The target is an immunoglobulin-like domain-containing protein from Archangiaceae. Its binding site centers on a loop that runs from acidic residues into a hydrophobic stretch, with nearby helix and strand residues completing the surface.

Target sequence: MTRWSLLLSCGAWMGLSACGPMGEALLATEQEVYSPGSELTVRLHNVSLRSLHYNLCYISLQREGPAGWVGVQIREPDESCPAILLNLKPGEAKSTQITLDSTLAEGTYRFSTSVELDGERRAVTSNSIQVTSQAAP

Starting minibinder, 93 residues: QLEIISARTVYDPDDDEYKSILTLANGDTVEVVISFPSGEPPEVEIYINGEYIDLTPDPDDNDENTRTYYFTYDGDDYALILRAGKRIELEKR

All structures and binding effects described here were computed, and none was measured experimentally.

## Design 1

Ser38→Pro + Thr66→Arg was predicted to impair binding severely. Binder Ser38 had grazed target Glu116, Gly119 and Arg121, while binder Thr66 lay beside target Pro82 and Ile84. Proline restricts a loop and arginine adds bulk and charge, but the variant could not be placed reliably, leaving the cause unclear.

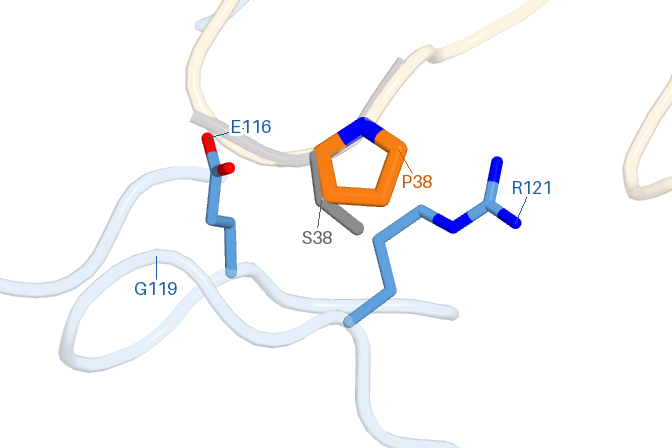
Ser38→Pro near target Glu116, Gly119 and Arg121, with the old side chain gray, the new one orange and target residues blue. Throughout, dashed lines are the polar contacts of just the one model drawn; the description keeps to bonds found in a majority of the models.

## Design 2

With Glu40→Lys + Ala84→Ile, predicted binding was impaired. Lys40 lost a faint contact with target Glu116, while Ile84 reached target Cys57 as well as Pro82. Binder Thr9 lost hydrogen bonds to the target loop, which may have outweighed the added packing.

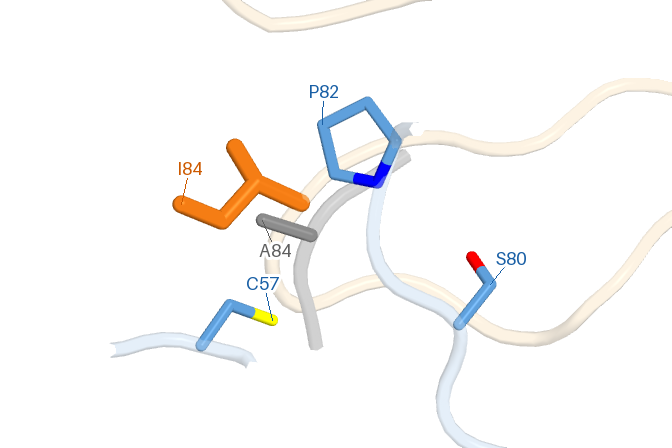
Ala84→Ile beside target Cys57, Ser80 and Pro82.

## Design 3

Pro42→Tyr + Arg83→Leu greatly impaired predicted binding. Binder Pro42 had nestled against target Ala83, Ile84 and Leu85, whereas binder Arg83 only skirted the site. No dependable complex emerged. Tyrosine may be too large for this hydrophobic patch, although its effect was not isolated.

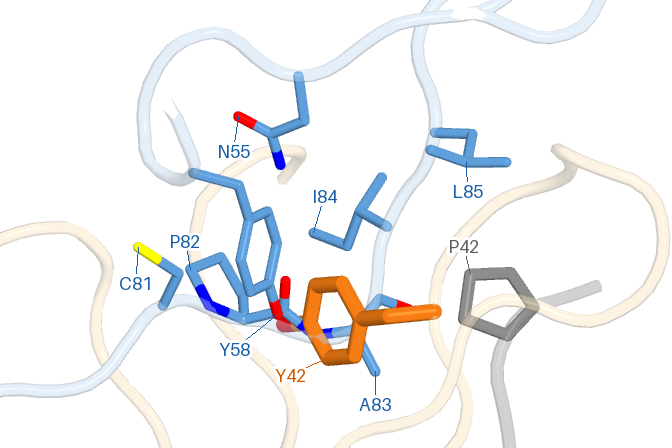
Pro42→Tyr overlaid on the earlier pose, near target Tyr58, Ala83, Ile84 and Leu85.

## Design 4

Asp16→Asn + Glu45→Lys was predicted to impair binding sharply, and the binder's placement became uncertain. Neutral asparagine could not preserve the salt bridge from binder Asp16 to target Arg121. Binder Glu45 had no stable target contact, but reversing its charge could also have mattered.

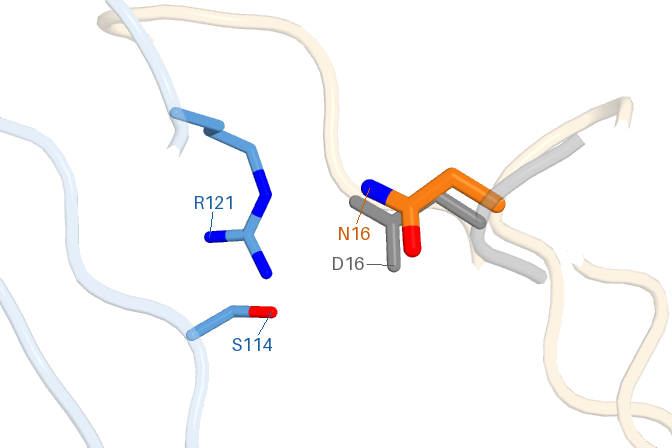
Asp16→Asn overlaid on the earlier pose, near target Ser114 and Arg121.

## Design 5

Asp16→Asn + Ile88→Val also impaired predicted binding severely, leaving no reliable complex. Valine shortened a side chain that had rested against target Ser80. A second setback involving Asn16 suggested, without proving, that the salt bridge was important.

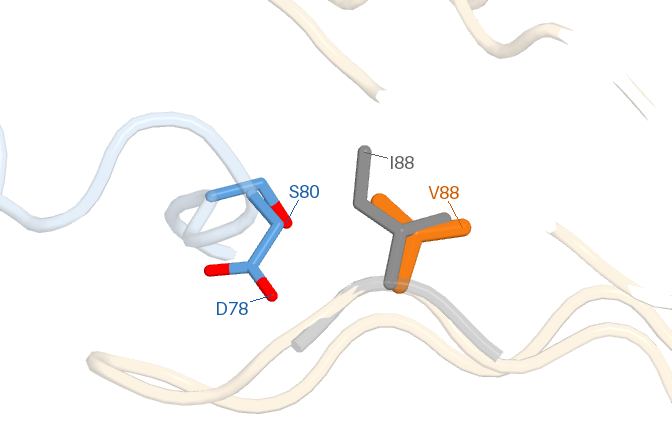
Ile88→Val overlaid on the earlier pose, near target Asp78 and Ser80.

## Design 6

Asp63→Ser + Arg67→Ser was predicted to improve binding greatly. Binder position 63 stayed in light contact with target Ile84. On the adjoining strand, Ser67 kept arginine's packing against target Pro82 and Ile84 and added a hydrogen bond to the backbone of target Ala83. Binder Arg83, Gly85 and Lys86 gained backbone hydrogen bonds to target Ser80, although binder Thr9 lost its bond to target Glu79.

A small hydroxyl side chain may have let the target loop settle closer than the long arginine allowed. Both edits were carried forward in the best design so far.

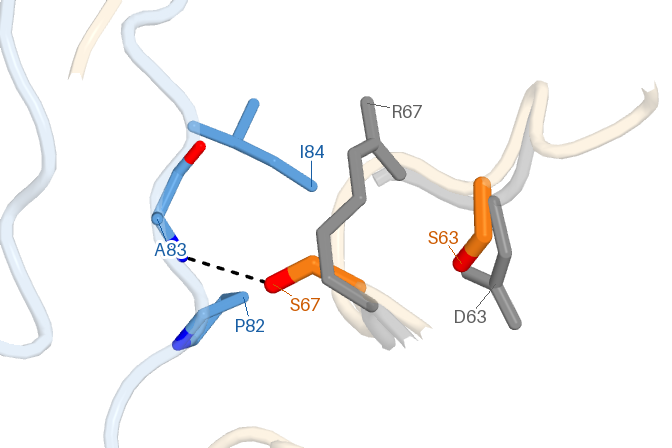
Asp63→Ser + Arg67→Ser beside target Pro82, Ala83 and Ile84.

## Design 7

Relative to the new best design so far, Ala7→His + Phe36→Glu strongly impaired predicted binding. Binder Ala7 had sat against target Asp78, and binder Phe36 against target Tyr58, Leu85 and Arg121. Crowding by histidine and loss of aromatic packing were both plausible, but no trustworthy structure distinguished them.

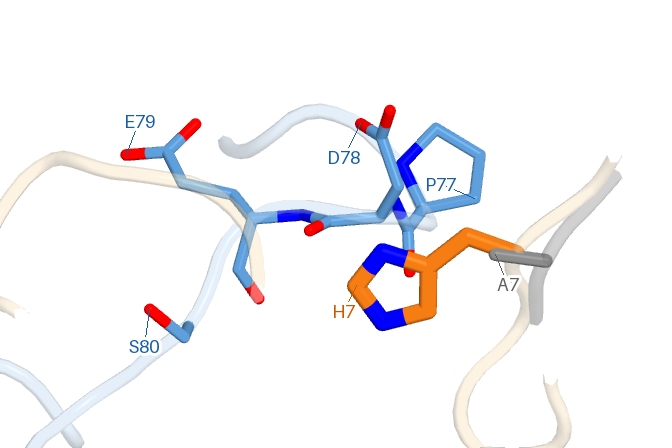
Ala7→His overlaid on the earlier pose, near target Pro77 through Ser80.

## Design 8

Thr9→Tyr + Pro42→Trp was predicted to impair binding heavily. Tyr9 traded a hydrogen bond to target Pro77 for packing against that residue and target Gln73. Trp42 extended to target Asn55 and Tyr58, but binder Ile34, Phe36 and Gly39 lost contacts with target Ala83, Leu85 and Glu116, respectively. The large rings apparently disturbed the surrounding fit.

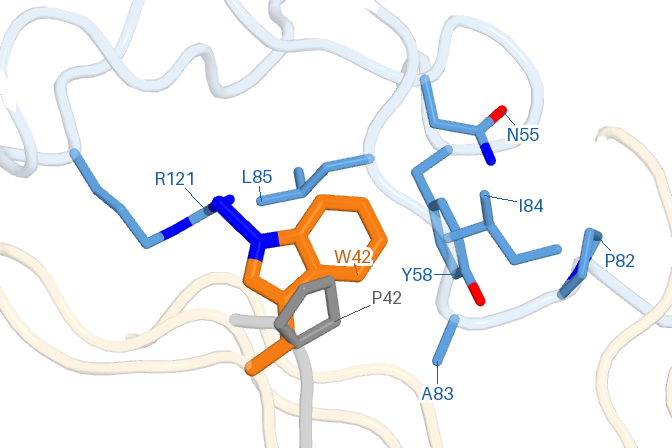
Pro42→Trp near target Asn55, Tyr58 and Leu85, with the old binder overlaid on the new pose.

## Design 9

Predicted binding was impaired by Ala7→Gln + Gly39→Ser. Ser39 retained the backbone hydrogen bond to target Glu116, and Gln7 gained a bond to the backbone of target Asp78. However, binder Ile88 lost its backbone pairing with that aspartate, and binder Thr9 lost a bond to target Pro77. The new hydrogen bond may have displaced more useful ones.

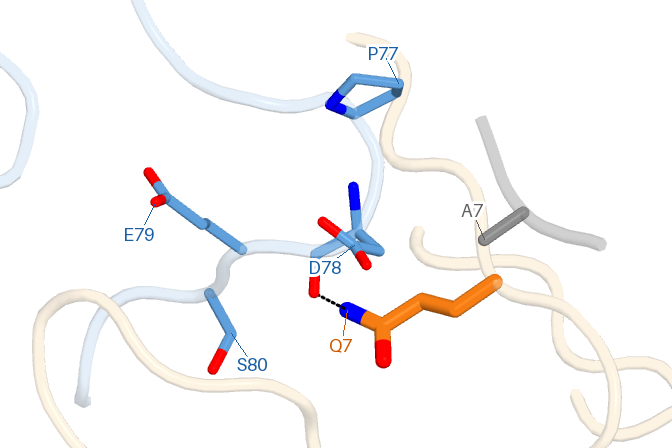
Ala7→Gln beside target Pro77 through Ser80.

## Design 10

Phe36→Glu + Arg83→Glu severely impaired predicted binding, and no convincing complex formed. Glutamate again replaced the ring that had met target Tyr58 and Leu85. Binder Arg83 had bonded to target Ser80 through its backbone, but making it negative near an acidic loop may have added repulsion.

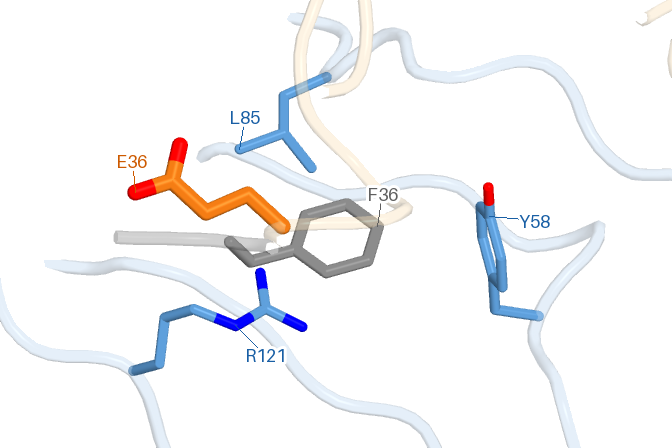
Phe36→Glu overlaid on the earlier pose, near target Tyr58, Leu85 and Arg121.

## Design 11

Ala7→Gly + Glu64→Asp was predicted to impair binding greatly. Both edits trimmed packing side chains, one facing target Asp78 and the other target Leu86. Glycine might also have loosened the binder's first strand, though the modelled complex was too uncertain to tell.

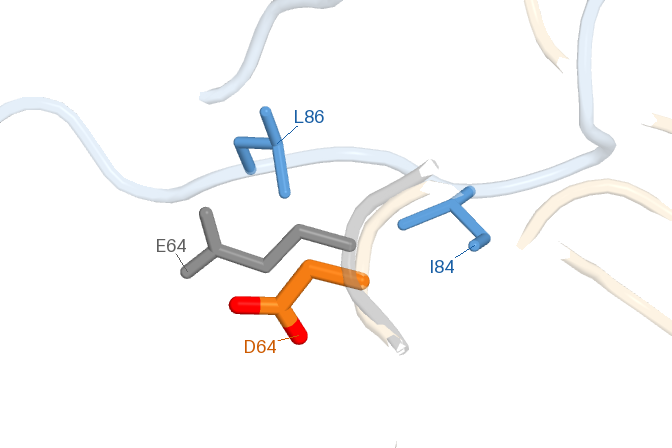
Glu64→Asp overlaid on the earlier pose, near target Ile84 and Leu86.

## Design 12

Ser38→Pro + Tyr69→Ile was predicted to improve binding. Pro38 only brushed target Glu116 and Gly119, and Ile69 gave up tyrosine's faint contact with target Ala83. Elsewhere, binder Glu64 gained a salt bridge with target Lys94, binder Asn62 met target Ile84, and a hydrogen bond from binder Thr9 shifted from target Pro77 to Glu79. Binder Ser67 and Arg83 lost contacts with target Ile84 and Ser80, respectively.

The benefit therefore seemed indirect, perhaps arising from loop stiffening or repacking. Since Pro38 was tolerated here, the result of design 1 probably reflected Arg66 or the earlier sequence context. Both edits joined the best design so far.

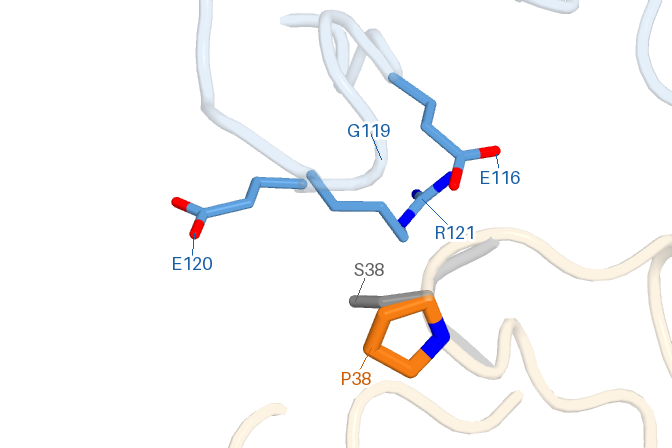
Ser38→Pro near target Glu116, Gly119, Glu120 and Arg121.

## Design 13

Against this updated design, Ser20→Ala + Ala84→Pro impaired predicted binding. Ala20 lost a light touch on target Ser80, while Pro84 kept alanine's contacts with target Cys57 and Pro82. The cost may have arisen elsewhere, as binder Glu64 disengaged from target Leu86 and Lys94.

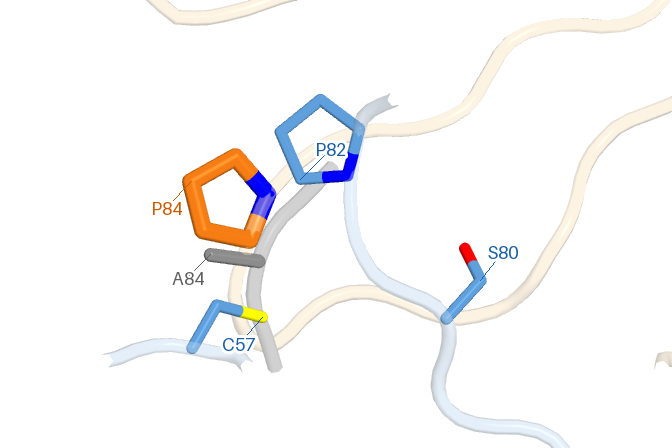
Ala84→Pro beside target Cys57, Ser80 and Pro82.

## Design 14

Ser20→Asp + Asn65→Ala was predicted to impair binding. Asp20 gained a hydrogen bond to target Ser80, and Ala65 remained peripheral. That bond apparently did not offset the loss of the salt bridge to target Lys94 and of binder Ile88's contact with target Glu79.

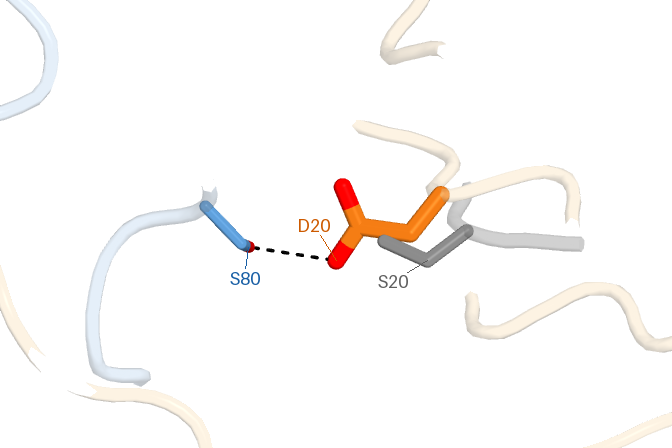
Ser20→Asp beside target Ser80.

## Design 15

With Ile34→Pro + Ser67→Ala, predicted binding was badly impaired and the binder had no well-defined position. Both original residues had engaged target Ala83, Ile34 by packing and Ser67 by hydrogen bonding. Proline tends to disrupt strands and alanine lacks a hydroxyl, so either edit could have been responsible.

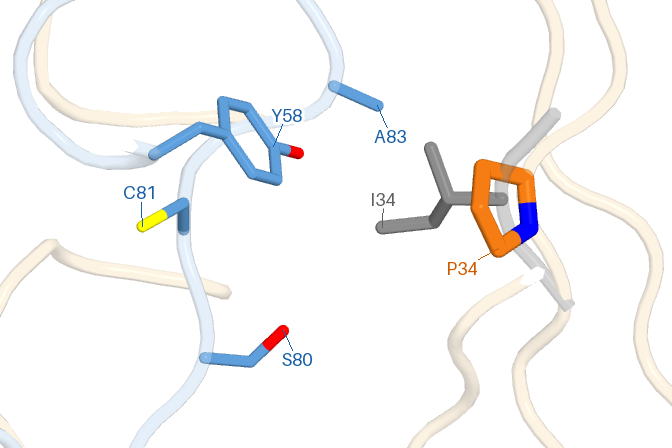
Ile34→Pro overlaid on the earlier pose, near target Tyr58, Ser80, Cys81 and Ala83.

## Design 16

Thr9→Asn + Pro38→Phe strongly impaired predicted binding. Asn9 still hydrogen-bonded to target Pro77 and Glu79, and Phe38 leaned against target Gly119. Binder Ile88 lost its packing with target Glu79 and Ser80, but the contacts did not fully explain so large a decline.

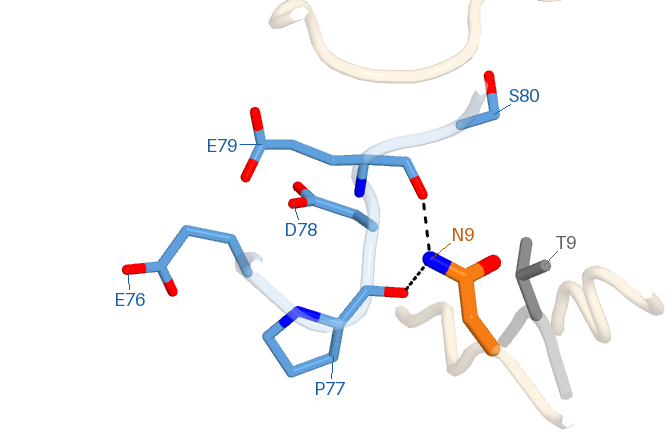
Thr9→Asn beside target Glu76 through Ser80.

## Design 17

Ser20→Asp + Lys86→Asn was predicted to impair binding severely. Asp20 again bonded to target Ser80, with the same losses as in design 14. Binder position 86 stayed at the fringe of target Asp78 and Glu79, so the steeper decline may have reflected removal of a positive charge near these acids.

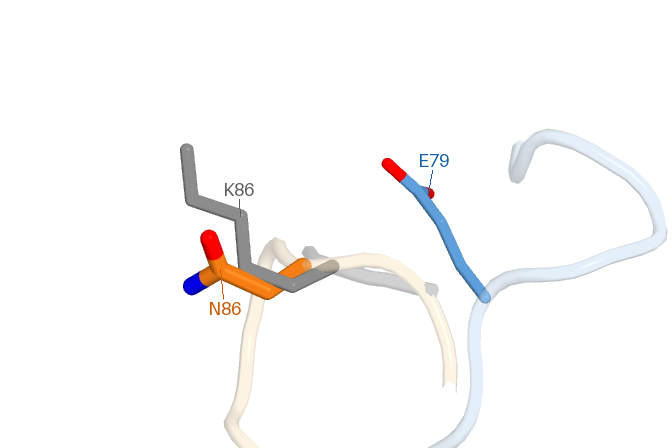
Lys86→Asn near target Glu79.

## The resulting design

Design 12 was the best overall, carrying Ser38→Pro + Asp63→Ser + Arg67→Ser + Tyr69→Ile. Its interface was modelled with confidence, and its predicted binding was greatly improved over the start.

Final sequence: QLEIISARTVYDPDDDEYKSILTLANGDTVEVVISFPPGEPPEVEIYINGEYIDLTPDPDDNSENTSTIYFTYDGDDYALILRAGKRIELEKR

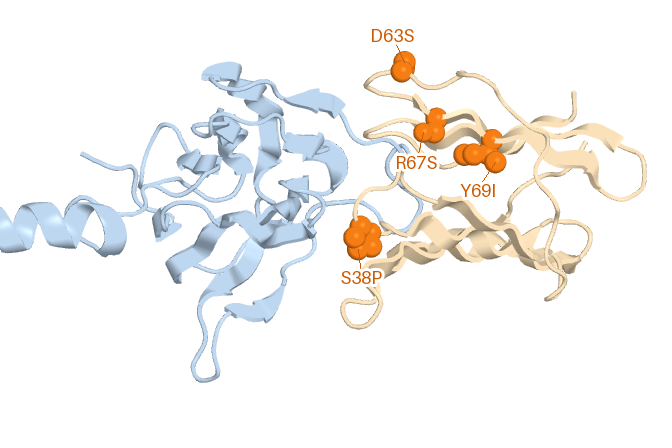
The final complex, with the target pale blue, the binder pale orange and side chains that differ from the start as orange spheres.

The predictions favored a binder that follows the target loop closely, with Thr9 and Ile88 pairing with its backbone, alanines at positions 7 and 84, and a small hydrogen-bonding serine at 67. Hydrophobic binder residues Tyr18, Ile34, Phe36 and Pro42 covered target Tyr58 and Ala83 through Leu85. Acidic binder residues Asp16 and Glu64 complemented target Arg121 and Lys94.

Because edits came in pairs, individual preferences remain inferences. The predictions argued against larger side chains at binder positions 7, 9, 42 and 84, acids at 20 and 36, removal of the charge at 16, and glycine or proline in the contacting strands. They favored preserving the existing fit over adding a contact at its expense.